Student: What is the starting design, and how does it sit on its target?

Tutor: It is a 72-residue minibinder for a DUF551 domain-containing protein from Dorea, and it has no reliably predicted position there. All structures and outcomes here are computed, so they are plausible but untested by experiment.

Student: For reference, the target sequence is MGYLRKDMVIDTLREDMQDTKMCYKGYQEKELIEFYYNCMEHAVDRLPQYFPENVVEETRWIPASKRLPEHGKYVLISCEGFDVPSVGKYEEDDIGGTFYLREDVPCEDFGIVIEAWRPLPEPYKE

The starting binder is NPIEFDIALYPDDGRLMGRVSLRLEDDLGSVTFESEPIELSEDNDEAKRQLRRAADEVADLLEAEIRRRLAQ

A model of the two together, with the target as the first chain:
């Protein structure tokens, strides 16, 4: 099991904060408990990503229709009609996300359909 | 859930106390980190400083334990 997702932990803290604040009737106590939760949120934010020893990185292709990479990530992409995977980059903004082929070719603008992606392997090390 | 939080303000002998604890549990084992309970100042700004220091202390211990587990 065991993948530590900071975003999930932080979401849980925010929900728990709201529930806990309702247990206190005084304005000062509500303010202090909220501050305490905010301190723990900041503490969690600095934690490294945590993978227990039995977590295996998924090696399967991930359909772009099911899940997109994190913004700014370099990934392998499988393009419709291509015989081999390519290295690409995923970027997103307020409107949506775009895959780039070779860092500077926005796939959408050139009619390149991205079917799936997967994480890049680690660079070579001795 | 591999991390559980217990964050509380509570009365004890007429004093307002603050405490935070964390439990980290996974296949490598279980550990619990707790701040010592602290008597919160009646001054709101000082009480906040006390709470921040307590949270930071627990967070430092948790970060060290996570880094130790990642190194295995």
């Amino acid at each position: 099991m065991g993948y530590l997702r900071k975003d999930m932990v932080i979401d849980t803290l925010r929900e728990d904060m709201q529930d806990t604040k309702m247990c206190y009737k005084g304005y000062q106590e509500k303010e202090l408990i909220e501050f305490y939760y905010n301190c723990m949120e900041h503490a969690v934010d600095r934690l490294p990503q945590y993978f227990p020893e039995n977590v295996v990185e998924e090696t399967r292709w991930i359909p772009a229709s099911k899940r997109l990479p994190e913004h700014g990530k370099y990934v392998l992409i499988s393009c419709e009609g291509f015989d081999v995977p390519s290295v690409g980059k995923y970027e997103e903004d307020d409107i949506g996300g775009t895959f780039y082929l070779r860092e500077d070719v926005p796939c959408e603008d050139f009619g390149i359909v991205i079917e799936a992606w997967r994480p890049l392997p680690e660079p070579y090390k001795e | 859930n591999p991390i559980e939080f217990d964050i509380a303000l509570y009365p004890d002998d007429g004093r307002l106390m603050g405490r935070v604890s964390l439990r980290l549990e996974d296949d490598l084992g279980s550990v619990t980190f707790e701040s010592e309970p602290i008597e919160l100042s009646e001054d709101n700004d000082e009480a906040k400083r006390q709470l921040r220091r307590a949270a930071d202390e627990v967070a430092d211990l948790l970060e060290a334990e996570i880094r130790r587990r990642l190194a295995q």

Each mutant is compared with the incumbent, the best design so far. What does D26N/A54I do?

Tutor: Predicted binding is unchanged. The edits remove a charge from the binder's second strand and add bulk to its helix, but the placement remains uncertain. The starting design stays the incumbent.

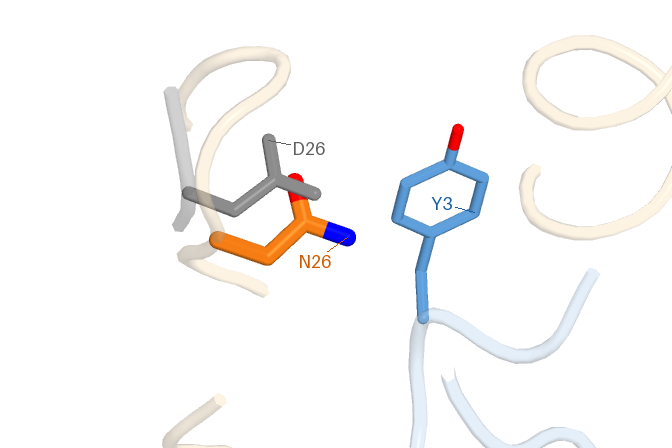
D26N near target Y3, with the old side chain in gray, the new one in orange and target residues in blue. Each close-up shows one of several predicted models, with close polar atoms joined by dashes; the discussion ignores those that don't recur across predictions.

Student: What about K48W, in the helix?

Tutor: It is predicted to weaken binding and is dropped. A flexible, positive side chain becomes a large aromatic one, but neither design docks reliably, so contacts cannot explain the loss.

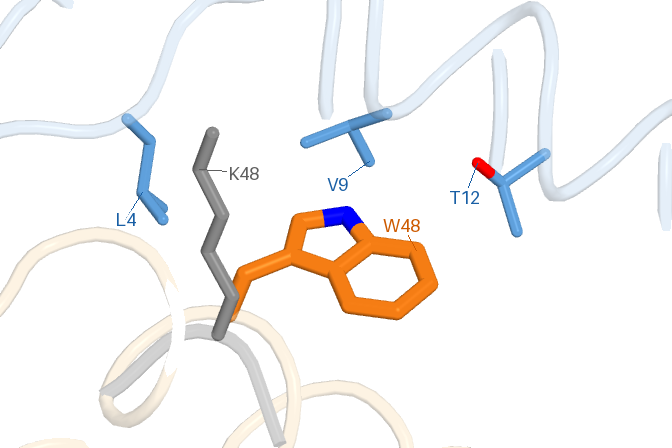
K48W with target L4, V9 and T12.

Student: And L9V/A47V?

Tutor: That mutant is inferior by the score. It shortens a side chain in the first strand and enlarges one in the helix. With no dependable pose, I cannot say which matters.

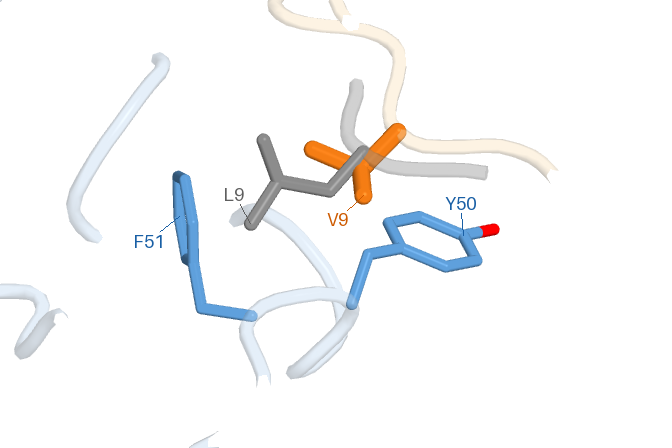
L9V with target Y50 and F51.

Student: How does R19W/E63I fare?

Tutor: Predicted binding is reduced. Charged residues in the second strand and the helix become hydrophobic, yet the binder still finds no definite site. We keep the starting design.

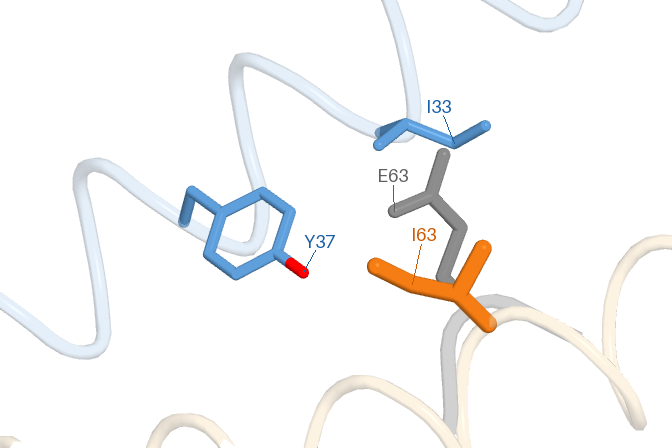
E63I with target I33 and Y37.

Student: What happens with N44M, in the helix?

Tutor: The modelled interaction gets much stronger, and this mutant becomes the incumbent. The binder now has a defined pose, with M44 resting against target Q28, E31 and L32. Methionine is longer and less polar than asparagine, and its flexible chain may fit over the leucine and the carbon stems of its polar neighbors.

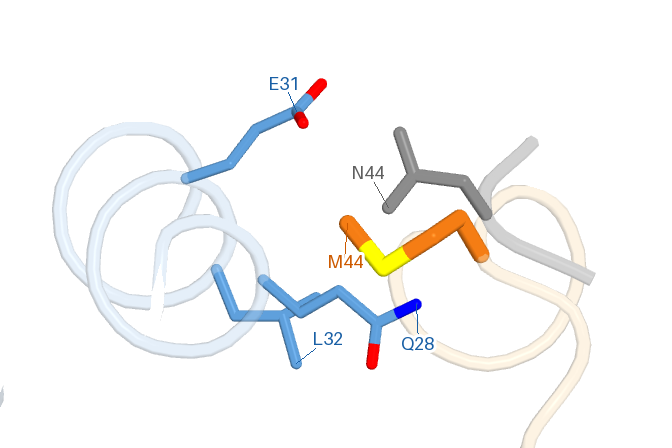
N44M with target Q28, E31 and L32.

Student: What does G18A/L70A do on top of that?

Tutor: Predicted binding is improved, so both edits join N44M in the incumbent. Position 18, in the second strand, has no steady contact with the target before or after. In the helix, L70 lies against target P48 and Y50, and alanine gives that up.

Elsewhere, binder I3 and F5 gain packing on target T12, and F5 on V9, while binder N1 loses its packing on T12 and F5 leaves target V44. Alanine might steady the strand, or the trimmed helix might let the binder settle differently, but neither edit is tested alone.

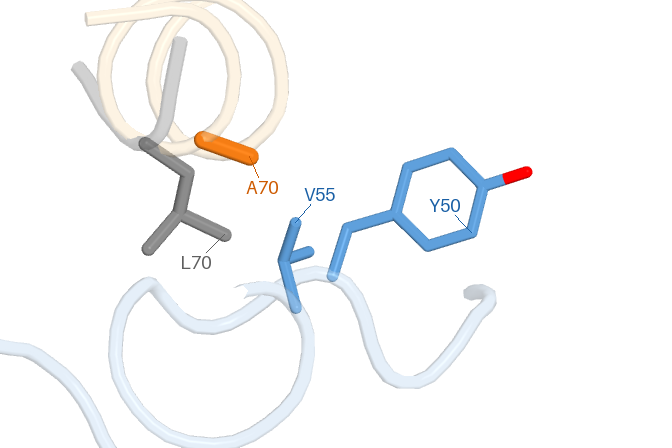
L70A with target Y50 and V55.

Student: What about L28Y, in a loop?

Tutor: Predicted binding holds level, and the incumbent stays. The leucine touches target Y3, whereas the tyrosine meets target G2 and P119, and binder L9 loses contact with target L32. The exchange seems to bring no net benefit.

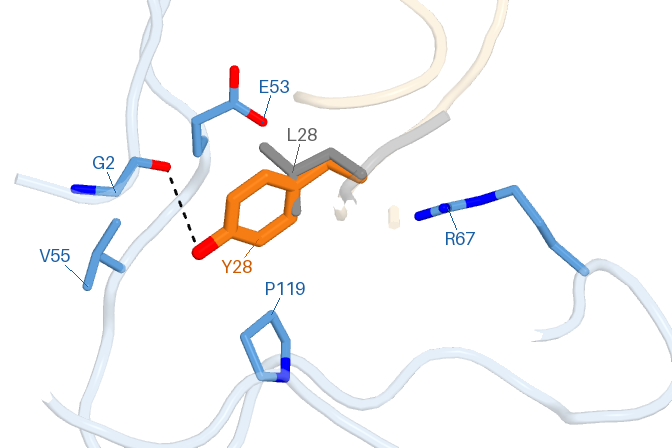
L28Y with target G2, E53, V55, R67 and P119.

Student: And F5R/D6E, in the first strand?

Tutor: The pair is predicted to weaken binding greatly. Binder F5 nestles against target V9, T12, L13 and M40, and its backbone hydrogen-bonds to target D16 and Y37. Arginine merely grazes D16 and Y37. Position 6 only brushes target Y36 and Y37 with either acid. A charge probably suits F5's largely hydrophobic patch poorly, though this mutant cannot separate the edits.

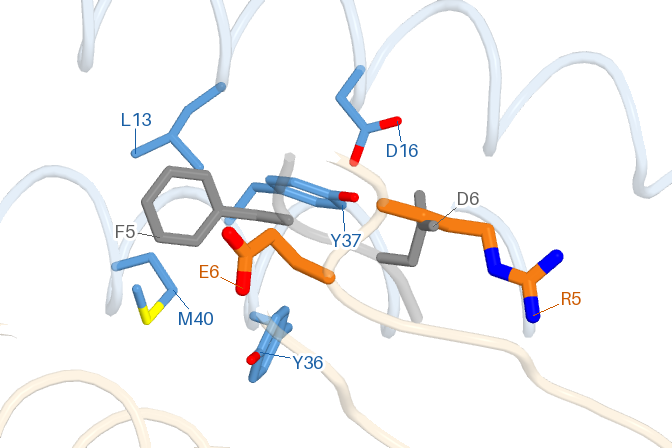
F5R/D6E with target L13, D16, Y36, Y37 and M40.

Student: What does K48S do?

Tutor: The modelled interaction gets far weaker. In the incumbent, K48 lies against target E31 and F35 and forms a salt bridge with E31. With serine, the binder's whole placement becomes uncertain. Lysine likely supplies both a carbon chain for the ring and a positive tip for the acid, while serine has neither the reach nor the charge.

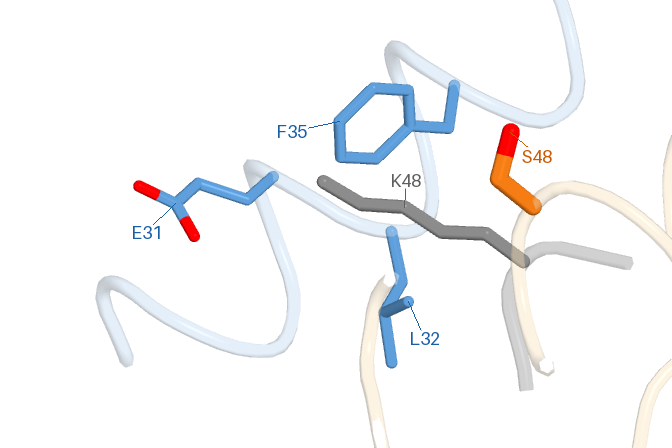
K48S with target E31, L32 and F35.

Student: What about F5R alone?

Tutor: Predicted binding is reduced. The ring's packing and the backbone hydrogen bonds disappear, leaving only a glancing contact with target Y37. Binder R67 gains a hydrogen bond to target Y50, apparently too little to compensate. The loss is smaller than for F5R/D6E, so D6E may add a cost alongside arginine, though its contacts do not show why.

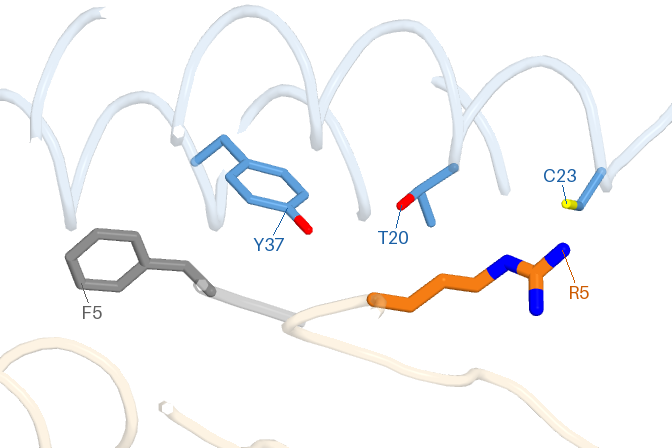
F5R with target T20, C23 and Y37.

Student: How does F5W/A55V fare?

Tutor: It is far inferior by the score. Tryptophan still reaches target V9, L13 and M40, but loses T12 and the backbone hydrogen bonds. In the helix, valine touches target Y36, C39 and M40, just as alanine does. However, binder L51 comes off target Y36, and binder V58 off M40. Added bulk may pry the surfaces apart, and either edit could be responsible.

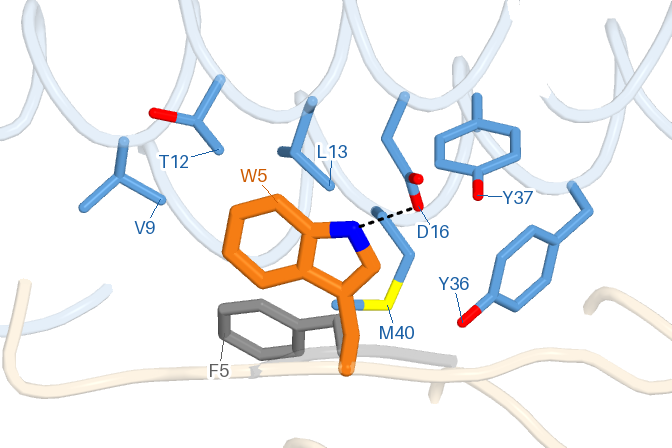
F5W with target V9, T12, L13, D16, Y36, Y37 and M40.

Student: And L9H?

Tutor: It is predicted to diminish binding sharply. Binder L9 packs against target Y24, E29, L32 and I33, with a backbone hydrogen bond to Y24. Histidine keeps the packing on Y24 and E29 and hydrogen-bonds to E29, but loses L32, I33 and that backbone bond. The new polar contact seems a poor substitute for covering hydrophobic side chains.

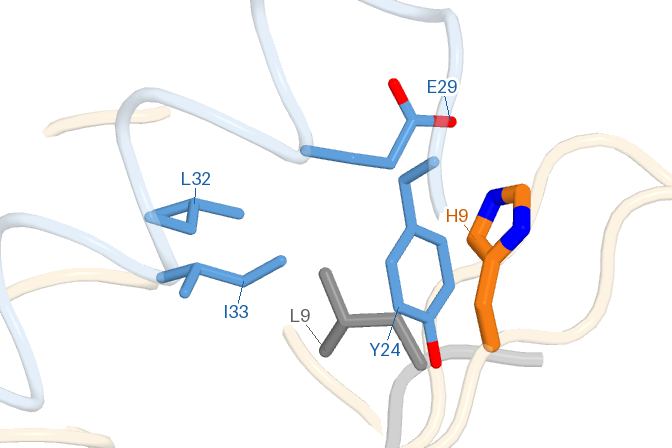
L9H with target Y24, E29, L32 and I33.

Student: What happens with I7Q/A55F?

Tutor: Predicted binding is greatly reduced. In the first strand, I7 sits against target I33, Y36 and Y37. Glutamine instead touches and hydrogen-bonds to target T20 and Y37. Phenylalanine at 55 keeps alanine's partners, but the binder shifts and F5 loses its backbone hydrogen bonds. Polarity at 7, crowding at 55 or both could be the cause.

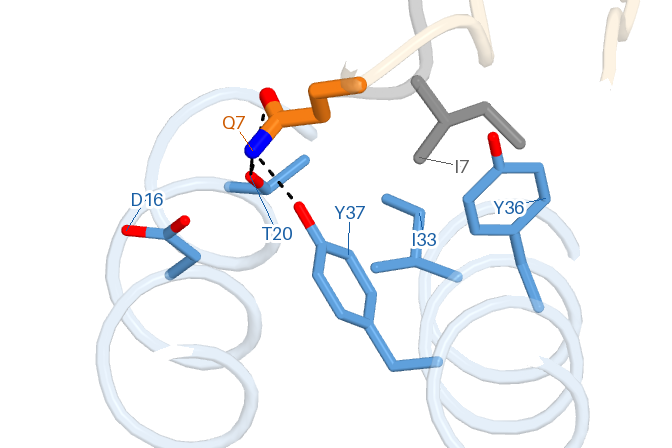
I7Q with target D16, T20, I33, Y36 and Y37.

Student: What about I7E?

Tutor: The modelled interaction gets much weaker. Glutamate holds no steady contact with the target, the pose moves, and binder F5 loses its packing on target T12 and its bond to D16. Burying a charge is costly, so the patch of I33, Y36 and Y37 probably calls for a hydrophobic partner. That fits the glutamine mutant too.

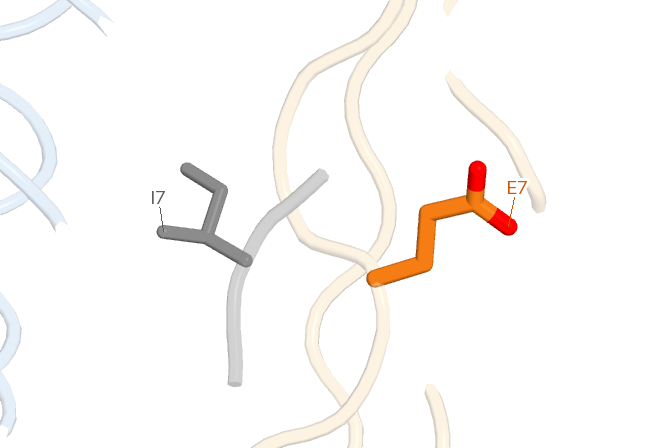
I7E, with no target residue near enough to be drawn.

Student: And F5L/A47E?

Tutor: Those edits are predicted to weaken binding. Leucine retains only the packing on target L13 and the backbone bond to Y37, so it may underfill the ring's space. In the helix, A47 grazes target L32 and glutamate presses against it, while binder M44 loses target Q28 and L32, and binder K48 its packing on E31. Binder D6 also comes near target D16, a like charge. Both regions are disturbed, so neither edit takes the blame alone.

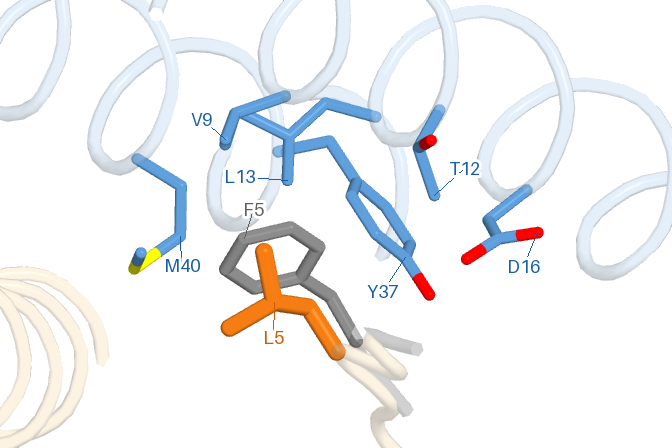
F5L with target V9, T12, L13, D16, Y37 and M40.

Student: How does D6F/R69E fare?

Tutor: Predicted binding is essentially unchanged, so the incumbent stands. Phenylalanine skims target Y36 and Y37 as lightly as aspartate does. In the helix, R69 has faint contact with target G2, L4 and P52, and glutamate has no steady partner. Both positions appear peripheral, although opposing effects could cancel.

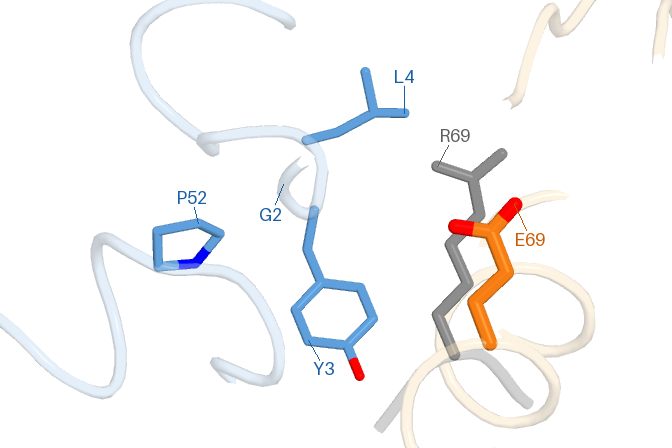
R69E with target G2, Y3, L4 and P52.

Student: What does M44Y do?

Tutor: The mutant is far inferior by the score. Tyrosine touches target Q28 and L32, as methionine does, but binder F5 loses its backbone hydrogen bonds and binder I7 loses target I33. Perhaps the rigid ring fits only by nudging the binder, at the first strand's expense.

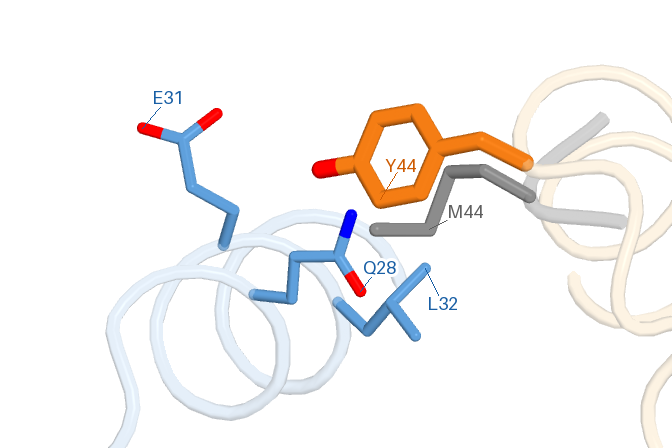
M44Y with target Q28, E31 and L32.

Student: And M44N/A70E?

Tutor: The modelled interaction stays about the same, and the incumbent is kept. Asparagine only brushes target Q28, E31 and L32, while glutamate at 70 gains packing on target Y50, which alanine lacks. Binder L9 loses L32, and binder K48 its packing on E31.

This undoes the edit behind the large predicted gain, so methionine is not essential in every background. E70 might compensate, or G18A and the removal of L70 might already secure the pose. The contacts do not settle it.

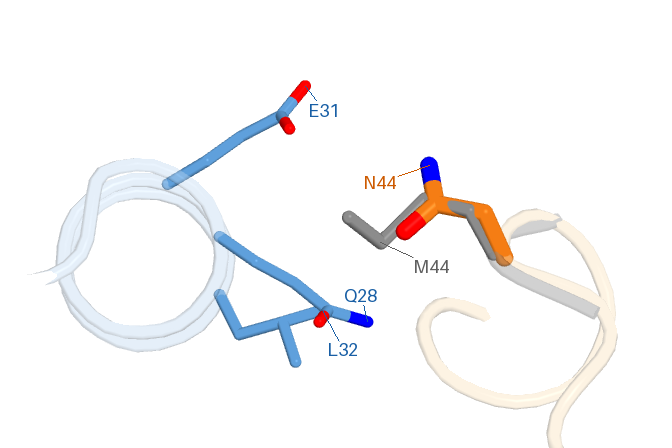
M44N with target Q28, E31 and L32.

Student: What about D6L?

Tutor: Predicted binding is unchanged, and the edit is not kept. Leucine, like aspartate, makes only slight contact with target Y36 and Y37, and binder L9 loses target L32. Strand side chains alternate direction, so position 6 probably points away from the surface that binder F5 and I7 engage.

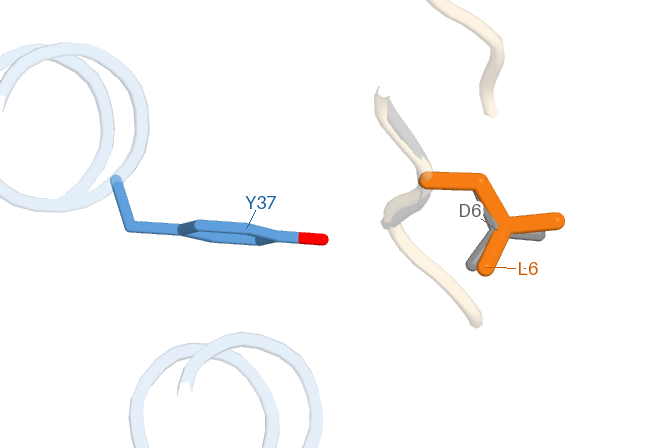
D6L with target Y37.

Student: Which design is best overall?

Tutor: The incumbent, G18A/N44M/L70A, is far superior to the start by the score and has a confidently predicted interface. Its sequence is NPIEFDIALYPDDGRLMARVSLRLEDDLGSVTFESEPIELSEDMDEAKRQLRRAADEVADLLEAEIRRRAAQ

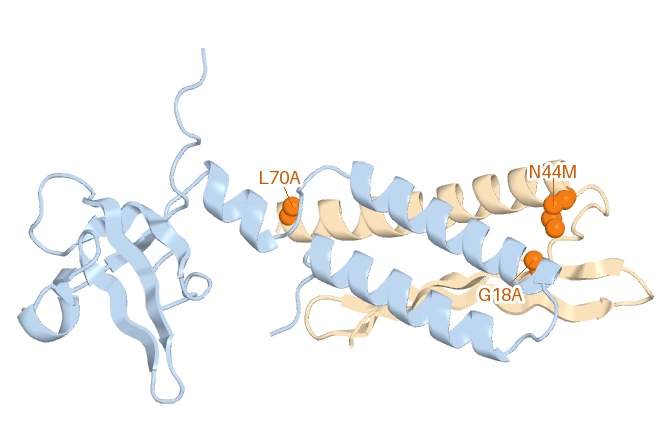
The whole final complex, with the target in pale blue, the binder in pale orange and the side chains that differ from the start as orange spheres.

Student: So what does this target want from a binder?

Tutor: The predictions favor a hydrophobic strand and a helix lying together against the target's helices. On the strand, they favor phenylalanine at 5 against target V9, T12, L13 and M40, isoleucine at 7 against I33, Y36 and Y37, and leucine at 9 against Y24, E29, L32 and I33. Backbone hydrogen bonds from positions 5 and 9 accompany that packing.

On the binder's helix, they favor lysine at 48, pairing with target E31 and lying on F35. Flexible methionine suits position 44 beside target Q28 and L32, though asparagine serves in one background. A small residue at 55, facing target Y36, C39 and M40, looks safest, but larger ones appear only alongside other edits. Binder L51, R52, V58 and I66 extend the interface, with no edits to test them.

The predictions argue against charged or polar replacements at 5, 7 and 9, tyrosine at 44, and taking away the lysine at 48. Extra hydrophobic bulk at the marginal position 6 or in the loop at 28 brings no predicted gain.